# Antibody substitutions against a *Dreissena polymorpha* Apple domain-containing protein

Target sequence: MVSMFIRSGVLALLCMAHAATQEQFVFKHVIALSGFRCDASAKSVGVVRSKLMCAGACKRDVGCKAFFHDVTSGECFTYGTVPTSIAGCSVRHGAFFKKPG

Starting antibody Fv: VH: QVQLVQSGGGVVQPRRSLRLSCAASGFTFSRYYMHWVRQAPGKGLEWVAVIFGYDGYTYYADSVKGRFTVSRDNSKNTLYLQMNSLRAEDTSVYYCAREIEGTDSSGNPYRAIDTWGQGTLVTVSS VL: QPVLTQPPSASGSPGQRVTISCSGSSSNIGIEQVNWYQQLPGTAPKLLIYSNNKRPSGVPDRFSGSKSGTSASLAISGLQSEDEAVYYCAAVDNSDDDYVVFGGGTKLTVL

Co-folded model of the target and the binder:
């Protein structure tokens, strides 16, 4: 009985944690800006291991609208305003993502 | 020397499938965006799809969404286009192409398709 | 219909100067760079001009490009018979439809 009760509670927490993790990556890829790190409004968050971690940094910042993750350096940049073009951006190997809507 | 060598074209009936291949050499394939661009006989160029080199993200023209799938195998330096539910209007020469991103001599960022394969004819006819 | 508009044909005599126009919109040429491609008969396209007005290595300086507002132009001076080809303008489009948009192409005839 204790085993079933513990399993039931732990399973519910694991399912909730798993579902929350999967639902947190809702950013849209911005093809026109990918391959470039745009300089205007960029905020460096430092080096992170994955684009998922960079997305997390953007989610935790209420003013963040977009992020860029450099796949070579691992640097994460967040943006309060989504750039409109690559003008004033620097070539980087990475992908640009924005919040939906 | 940068090269893109294509294969896999031919004549196929409507609603059938075909896979095109594009073998790359002379550059670090995994770092470059790759495109498919098509040209119907006697017509202009039409962009079809792009795949990113570093995360494999893909994007498609509306005319092929849900029917075509672009993919890459970085271990073989090969780009693919899987074409399903083929229609007569898909009849075209299909080009694979490499995109570069850079900074020009005036300090401006740019992107361009700089290298094209030789083209592969796909004919969809009854 | 192509997103970028080009005249379907152009012509000139050897040694003359020819221009080919390309008209776009604020979502493409207005805010993005213009590239030009040359397609000789029976061959794949070749990059001719990038970043509005830059020439790749091996492209003669008689080919030049310019951009103003939402329009672009390719100029070919000292026209030669081997310039007979179809010329396409291209740009990234920042709308939700296509990533790269091409002009309809201009068939250049050398008289």
């Amino acid at each position: 009985m204790v085993s079933m009760f513990i399993r039931s509670g732990v399973l519910a927490l694991l399912c909730m944690a798993h579902a929350a993790t999967q639902e947190q990556f809702v950013f849209k890829h911005v093809i026109a800006l990918s391959g470039f790190r745009c300089d205007a409004s960029a905020k460096s968050v430092g080096v992170v291991r994955s684009k998922l971690m960079c997305a997390g940094a953007c989610k935790r910042d209420v003013g963040c609208k977009a992020f860029f993750h450099d796949v070579t350096s691992g640097e994460c940049f967040t943006y309060g305003t989504v750039p409109t073009s690559i003008a004033g951006c620097s070539v980087r190997h990475g992908a640009f993502f924005k919040k939906p809507g | 020397q940068v090269q893109l060598v294509q294969s896999g074209g031919g004549v196929v009936q409507p609603r059938r499938s075909l896979r095109l291949s594009c073998a790359a050499s002379g550059f670090t394939f995994s770092r470059y965006y790759m495109h498919w661009v098509r040209q119907a006989p006697g017509k202009g160029l039409e962009w079809v799809a792009v795949i990113f080199g570093y995360d494999g993200y893909t994007y498609y023209a509306d005319s092929v969404k849900g029917r075509f799938t672009v993919s890459r195998d970085n271990s073989k330096n090969t780009l693919y286009l899987q074409m399903n539910s083929l229609r007569a209007e898909d009849t075209s020469v299909y080009y694979c192409a490499r995109e570069i991103e850079g900074t020009d001599s005036s300090g401006n960022p740019y992107r361009a398709i700089d290298t094209w394969g030789q083209g592969t004819l796909v004919t969809v006819s009854s | 219909q192509p997103v970028l508009t080009q005249p379907p044909s152009a012509s000139g005599s050897p040694g003359q100067r020819v221009t080919i126009s390309c008209s776009g919109s604020s979502s493409n040429i207005g805010i993005e760079q213009v590239n030009w491609y040359q397609q000789l008969p029976g061959t794949a396209p070749k990059l001719l001009i990038y970043s509005n007005n830059k020439r790749p290595s091996g492209v003669p300086d008689r080919f030049s490009g310019s951009k103003s507002g939402t329009s672009a132009s390719l100029a070919i001076s000292g026209l030669q018979s081997e310039d007979e080809a179809v010329y396409y303008c291209a740009a990234v489009d920042n709308s939700d439809d296509d990533y790269v948009v091409f002009g309809g192409g201009t068939k250049l005839t050398v008289l």

The target is an Apple domain-containing protein from *Dreissena polymorpha*. The starting antibody covers its His29–Gly35 loop, the adjoining strand residue Phe36, and nearby positions including Val71, Ile86 and Ala95. All structures and binding effects here are computed, not measured.

Numbering is sequential along each chain. Antibody residues are marked heavy or light, and unmarked residues belong to the target. Each design is made from, and compared with, the running best.

## The heavy-chain loops around Phe36, His29 and His93

The first design is heavy Gly53→Asp/Glu101→Leu. The glycine, in CDR-H2, has no stable contact, and the glutamate, in CDR-H3, lies against Phe36. Predicted binding is stronger, and the pair becomes the running best. The aspartate hydrogen-bonds to His93, while the leucine meets Gly35, Phe36 and Val91. Leucine plausibly suits this nonpolar patch better than a carboxylate, although neither substitution is isolated.

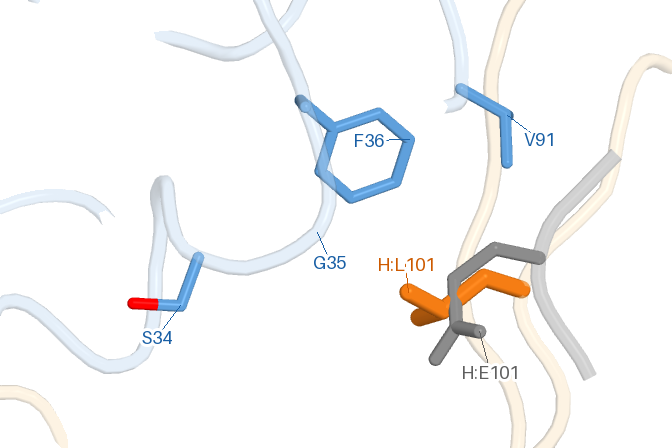
Heavy Glu101→Leu beside Gly35, Phe36 and Val91, with the old side chain gray, the new one orange and target residues blue. Here and below, any dashes link polar atoms that lie close in one sampled model; the text counts only contacts that most of the models share.

Heavy Tyr57→Lys/Pro109→Arg replaces a CDR-H2 tyrosine touching His29 and Phe97 and a CDR-H3 proline touching Phe36 and Ile86. The pair is predicted to be strongly deleterious. No reliable binding mode emerges. Placing positive charges against largely nonpolar surfaces may be costly, but either substitution could be responsible.

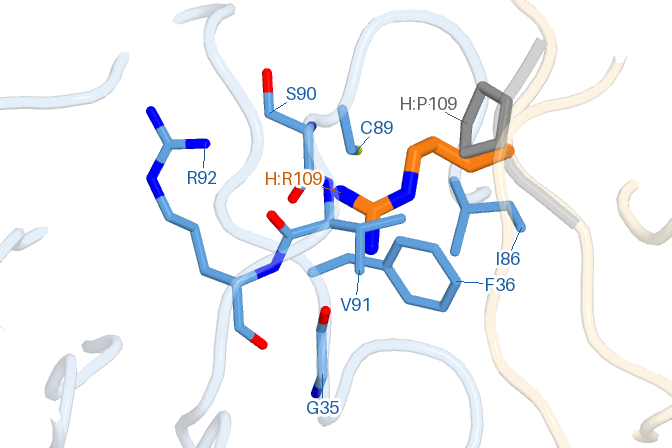
Heavy Pro109→Arg, overlaid on the earlier design's pose, near Phe36, Ile86 and Cys89.

Heavy Arg111→Asn shortens a CDR-H3 side chain that hydrogen-bonds to the backbone of Ile31, Ala32 and Ser34. Predicted binding is much weaker. The complex becomes uncertain, perhaps because asparagine lacks the reach to donate hydrogen bonds to this loop.

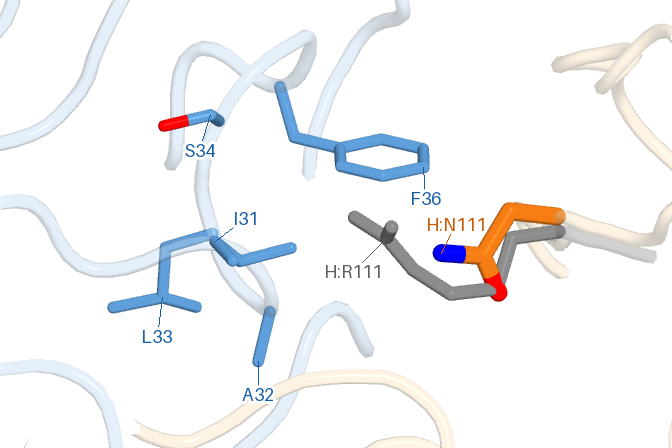
Heavy Arg111→Asn near Ile31, Ala32 and Ser34.

Heavy Asp53→Asn removes the charge from a residue bonded to His93. The substitution is predicted to be neutral and is not kept. The amide retains the hydrogen bond, suggesting that a negative charge is unnecessary here.

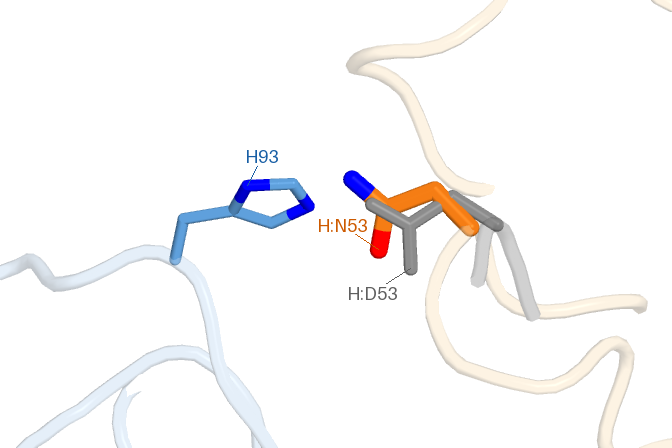
Heavy Asp53→Asn beside His93.

Heavy Tyr57→His exchanges the ring that rests on His29 and Phe97. Predicted binding hardly changes, and tyrosine stays. Histidine gains a hydrogen bond to His29, possibly offsetting the loss of its Phe97 contact and of heavy Tyr59's hold on His29.

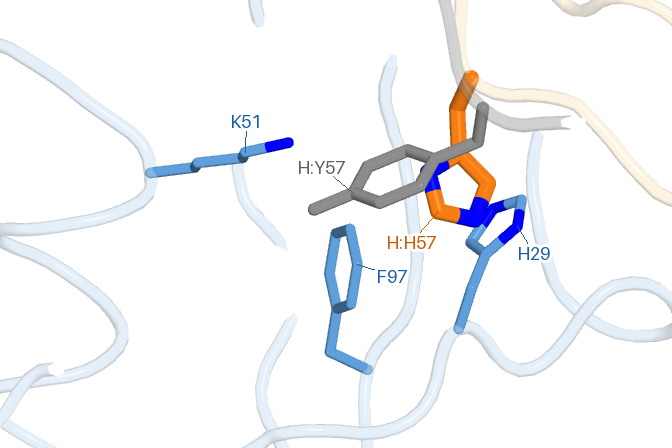
Heavy Tyr57→His with His29, Lys51 and Phe97.

## CDR-L3 and the His29–Ala32 stretch

Light Asp98→Phe alters a CDR-L3 residue lying against Ile31. The substitution is computed to be favorable and joins the running best. The ring covers both Ile31 and Ala32, although heavy Arg111 loses its backbone bonds to Ile31 and Ser34. These aliphatic side chains probably prefer a hydrophobic neighbor to a charged one.

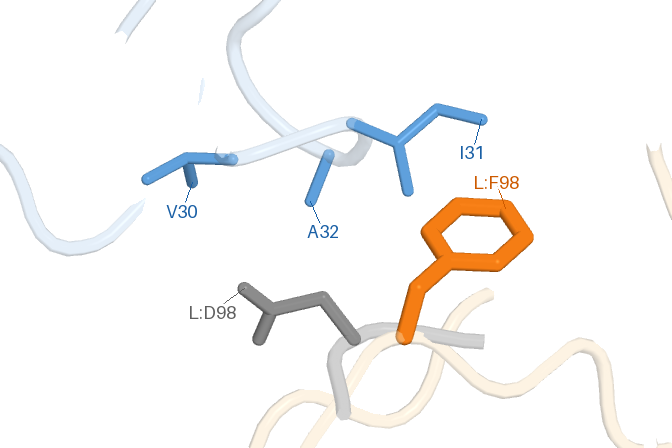
Light Asp98→Phe beside Val30, Ile31 and Ala32.

Heavy Tyr57→Phe removes the hydroxyl from a residue that touches His29 and Phe97 and now hydrogen-bonds to Lys51. It is predicted to be harmless but offers no gain, so it is set aside. The ring contacts persist, implying that the Lys51 bond contributes little.

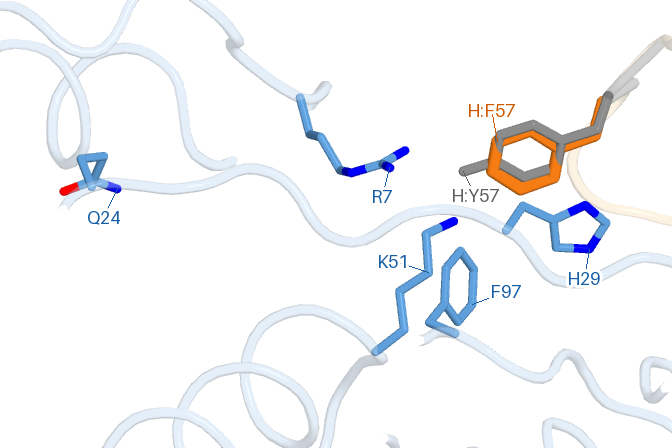
Heavy Tyr57→Phe among His29, Lys51 and Phe97.

Heavy Arg111→Phe puts a ring where arginine contacts Ala32 and bonds to its backbone. This is predicted to impair binding severely. The antibody cannot be placed with confidence. Together with the asparagine result, this suggests that neither a short donor nor bulk alone replaces arginine.

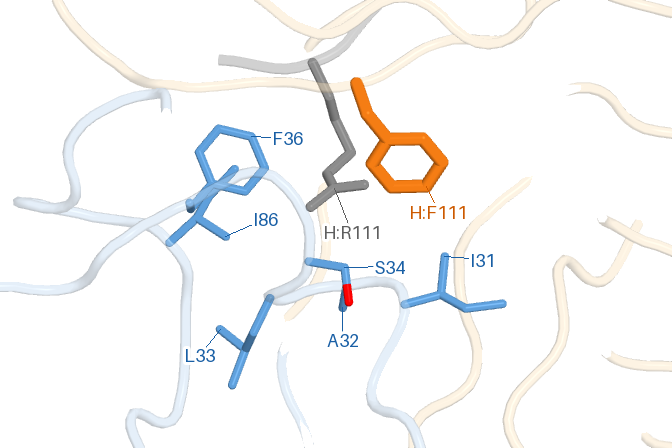
Heavy Arg111→Phe near Ala32, Ser34 and Phe36.

Heavy Tyr57→Gln introduces a flexible amide in place of the ring contacting His29, Phe97 and Lys51. The computed effect is neutral, leaving the running best unchanged. Glutamine still reaches His29 and Phe97 and hydrogen-bonds to His29, so aromaticity appears optional.

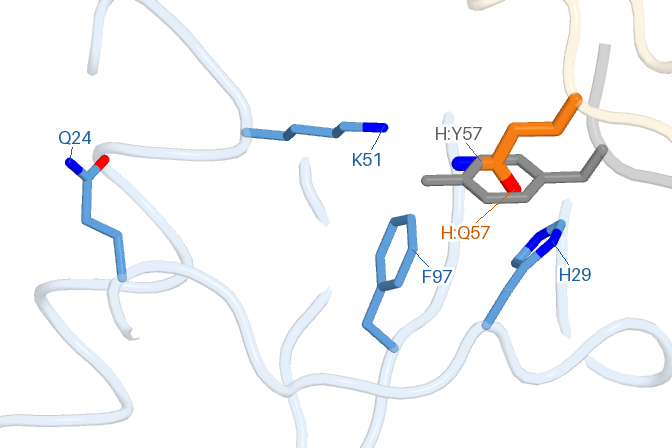
Heavy Tyr57→Gln with His29, Lys51 and Phe97.

## Lys51, Lys28 and the Ser34–Phe36 segment

Heavy Asp55→Glu/Ser105→Gly changes a CDR-H2 aspartate salt-bridged to the helix residue Lys51 and a CDR-H3 serine with no lasting target contact. The pair is predicted to improve binding and is carried forward. Glutamate keeps the bridge and also lies along the lysine, while heavy Tyr54 gains contacts with Lys51 and Phe97. The longer acid may fit better, though the glycine, still out of contact, could contribute through loop shape.

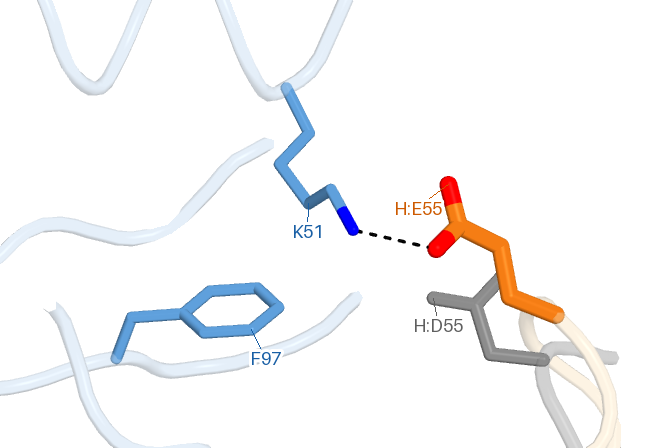
Heavy Asp55→Glu beside Lys51 and Phe97.

Light Asp96→Phe replaces a CDR-L3 salt-bridge partner of Lys28. The result is computed to be unfavorable. Phenylalanine finds no stable contact, so the ion pair is apparently lost without compensation. Unlike light position 98, this one seems to offer a ring no nonpolar surface.

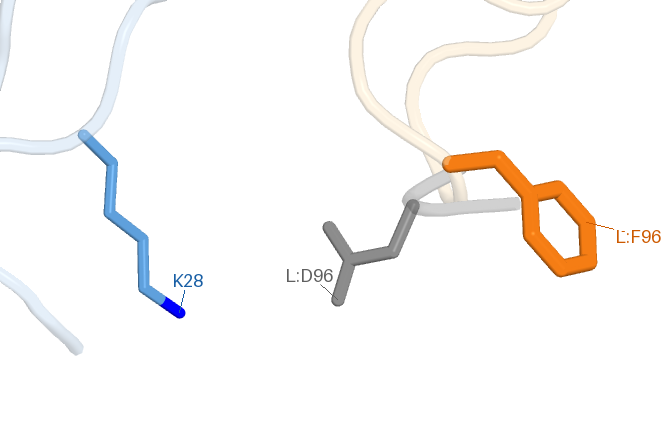
Light Asp96→Phe near Lys28.

Heavy Tyr33→Thr shortens a CDR-H1 residue that hydrogen-bonds to the backbone of Ser34 and Gly35. Predicted binding is about the same, and tyrosine is retained. Threonine makes no regular contact, while heavy Tyr54 picks up Gly94. The tyrosine's bonds thus appear dispensable.

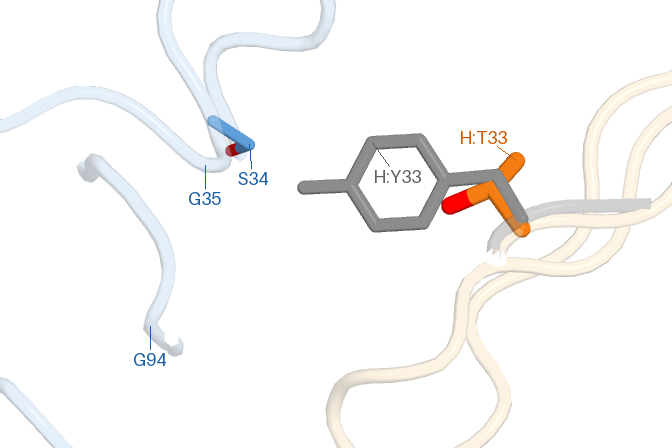
Heavy Tyr33→Thr near Ser34, Gly35 and Gly94.

Heavy Pro109→Gly/Arg111→Trp replaces the proline touching Phe36, Ile86 and Cys89 and the arginine engaging Ala32 and Phe36. The combination is predicted to be very harmful. No dependable complex results. Given the earlier single substitutions, losing arginine could suffice, so the proline's role remains unresolved.

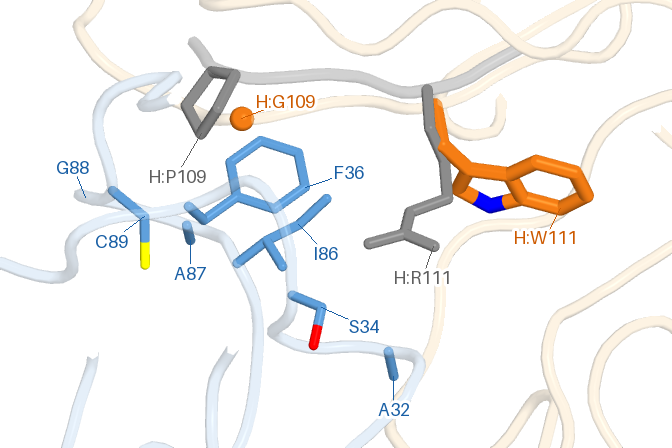
Heavy Pro109→Gly/Arg111→Trp near Ala32, Phe36, Ile86 and Cys89.

## The surfaces around His29 and His93

Heavy Phe52→Glu places an acid where a CDR-H2 ring meets His29, Ile31 and Ser34. It is predicted to be beneficial and enters the running best. Glutamate keeps the His29 and Ile31 contacts. Nearby, heavy Tyr33 reaches Ile31, heavy Tyr59 bonds to the His29 backbone, and the heavy Asp53 backbone bonds to His93, while heavy Leu101 loses Val91. The glutamate's own contacts do not explain the gain, which may come from its neighbors settling differently.

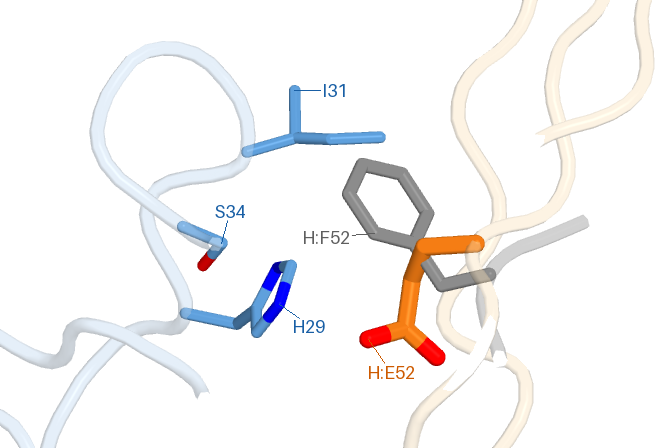
Heavy Phe52→Glu beside His29, Ile31 and Ser34.

Heavy Arg31→Pro alters a CDR-H1 residue that leans on His93 and hydrogen-bonds to it. Predicted binding is weaker. Proline only grazes the histidine, and heavy Asp53 switches from a backbone to a side-chain bond with it. Lost reach and hydrogen bonding, or proline's backbone constraint, may account for the decline.

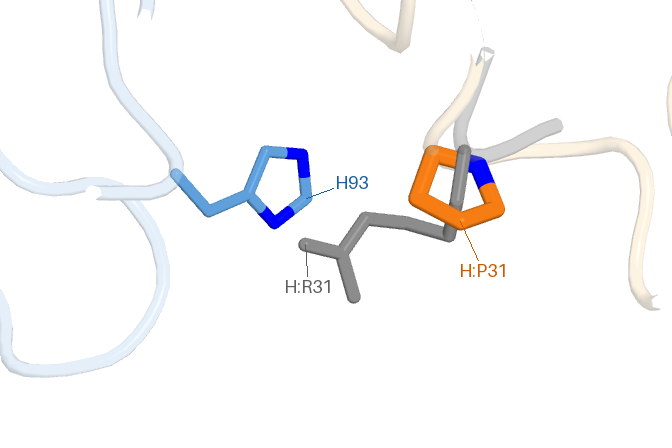
Heavy Arg31→Pro beside His93.

Heavy Arg31→Pro/Ala112→Tyr combines the same replacement of the His93 partner with a change at a CDR-H3 alanine that lacks stable contacts. This too is predicted to be deleterious. Proline again scarcely reaches His93, and tyrosine finds no partner. The proline alone probably explains the result.

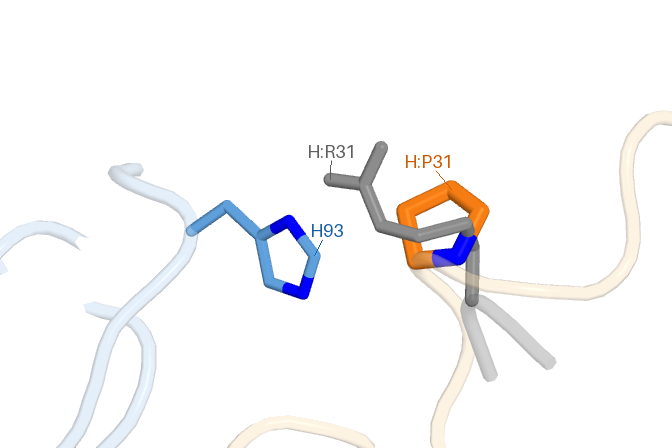
Heavy Arg31→Pro, from the double substitution, beside His93.

Heavy Tyr57→Ser/Tyr110→Met replaces the tyrosine contacting His29, Phe97 and Lys51 and a CDR-H3 tyrosine that only brushes Phe36 and Ile86. The pair is computed to be highly unfavorable. Serine keeps just a marginal His29 contact, methionine remains peripheral, and heavy Tyr33 loses Ile31 and Ser34. Serine may be too small where histidine, phenylalanine and glutamine suffice, but the methionine could also be responsible.

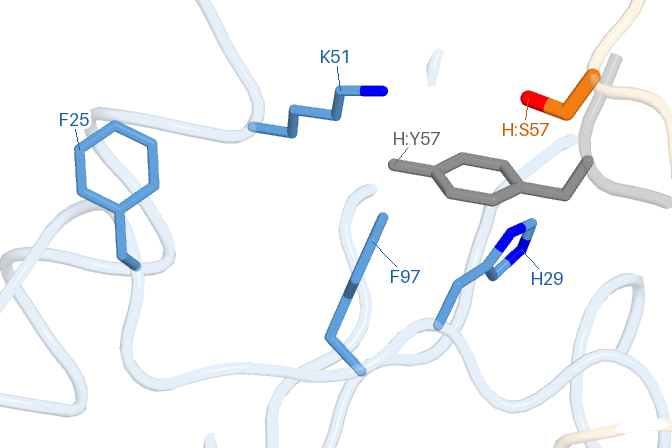
Heavy Tyr57→Ser with His29, Lys51 and Phe97.

## The assembled interface

The overall best design carries heavy Phe52→Glu/Gly53→Asp/Asp55→Glu/Glu101→Leu/Ser105→Gly and light Asp98→Phe. Its predicted binding is much stronger than that of the starting antibody, and its interface is modelled with confidence.

Final sequence: VH: QVQLVQSGGGVVQPRRSLRLSCAASGFTFSRYYMHWVRQAPGKGLEWVAVIEDYEGYTYYADSVKGRFTVSRDNSKNTLYLQMNSLRAEDTSVYYCAREILGTDGSGNPYRAIDTWGQGTLVTVSS VL: QPVLTQPPSASGSPGQRVTISCSGSSSNIGIEQVNWYQQLPGTAPKLLIYSNNKRPSGVPDRFSGSKSGTSASLAISGLQSEDEAVYYCAAVDNSDDFYVVFGGGTKLTVL

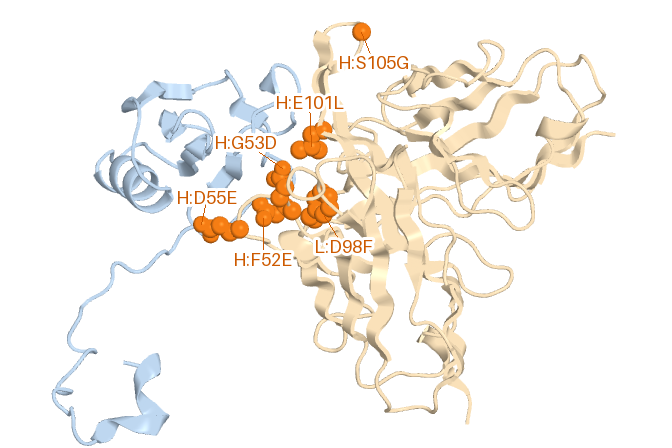
The final complex, with the target pale blue, the antibody pale orange and side chains that differ from the start as orange spheres.

The predictions most clearly favor arginine at heavy 111, donating hydrogen bonds to the target backbone around Ala32. They also favor nonpolar cover for nonpolar surfaces: light Phe98 over Ile31 and Ala32 and, on less direct evidence, heavy Leu101 and Pro109 at Phe36.

Around these, the predictions favor acids facing the lysines. Heavy Glu55 pairs with Lys51, and Lys28 meets light Asp96 or, in the final model, light Asp97. His93 is served by heavy Arg31 and a hydrogen-bonding residue at heavy 53, whether acid or amide. Glutamate is preferred to phenylalanine at heavy 52, while heavy 57 accepts various side chains large enough to lie against His29.

The changes to avoid are replacing heavy Arg111, putting proline at heavy 31 and trading light Asp96 for a hydrophobic ring. Lysine or serine at heavy 57, arginine or glycine at heavy 109, and methionine at heavy 110 also warrant caution, although their predicted harm appears only in paired substitutions.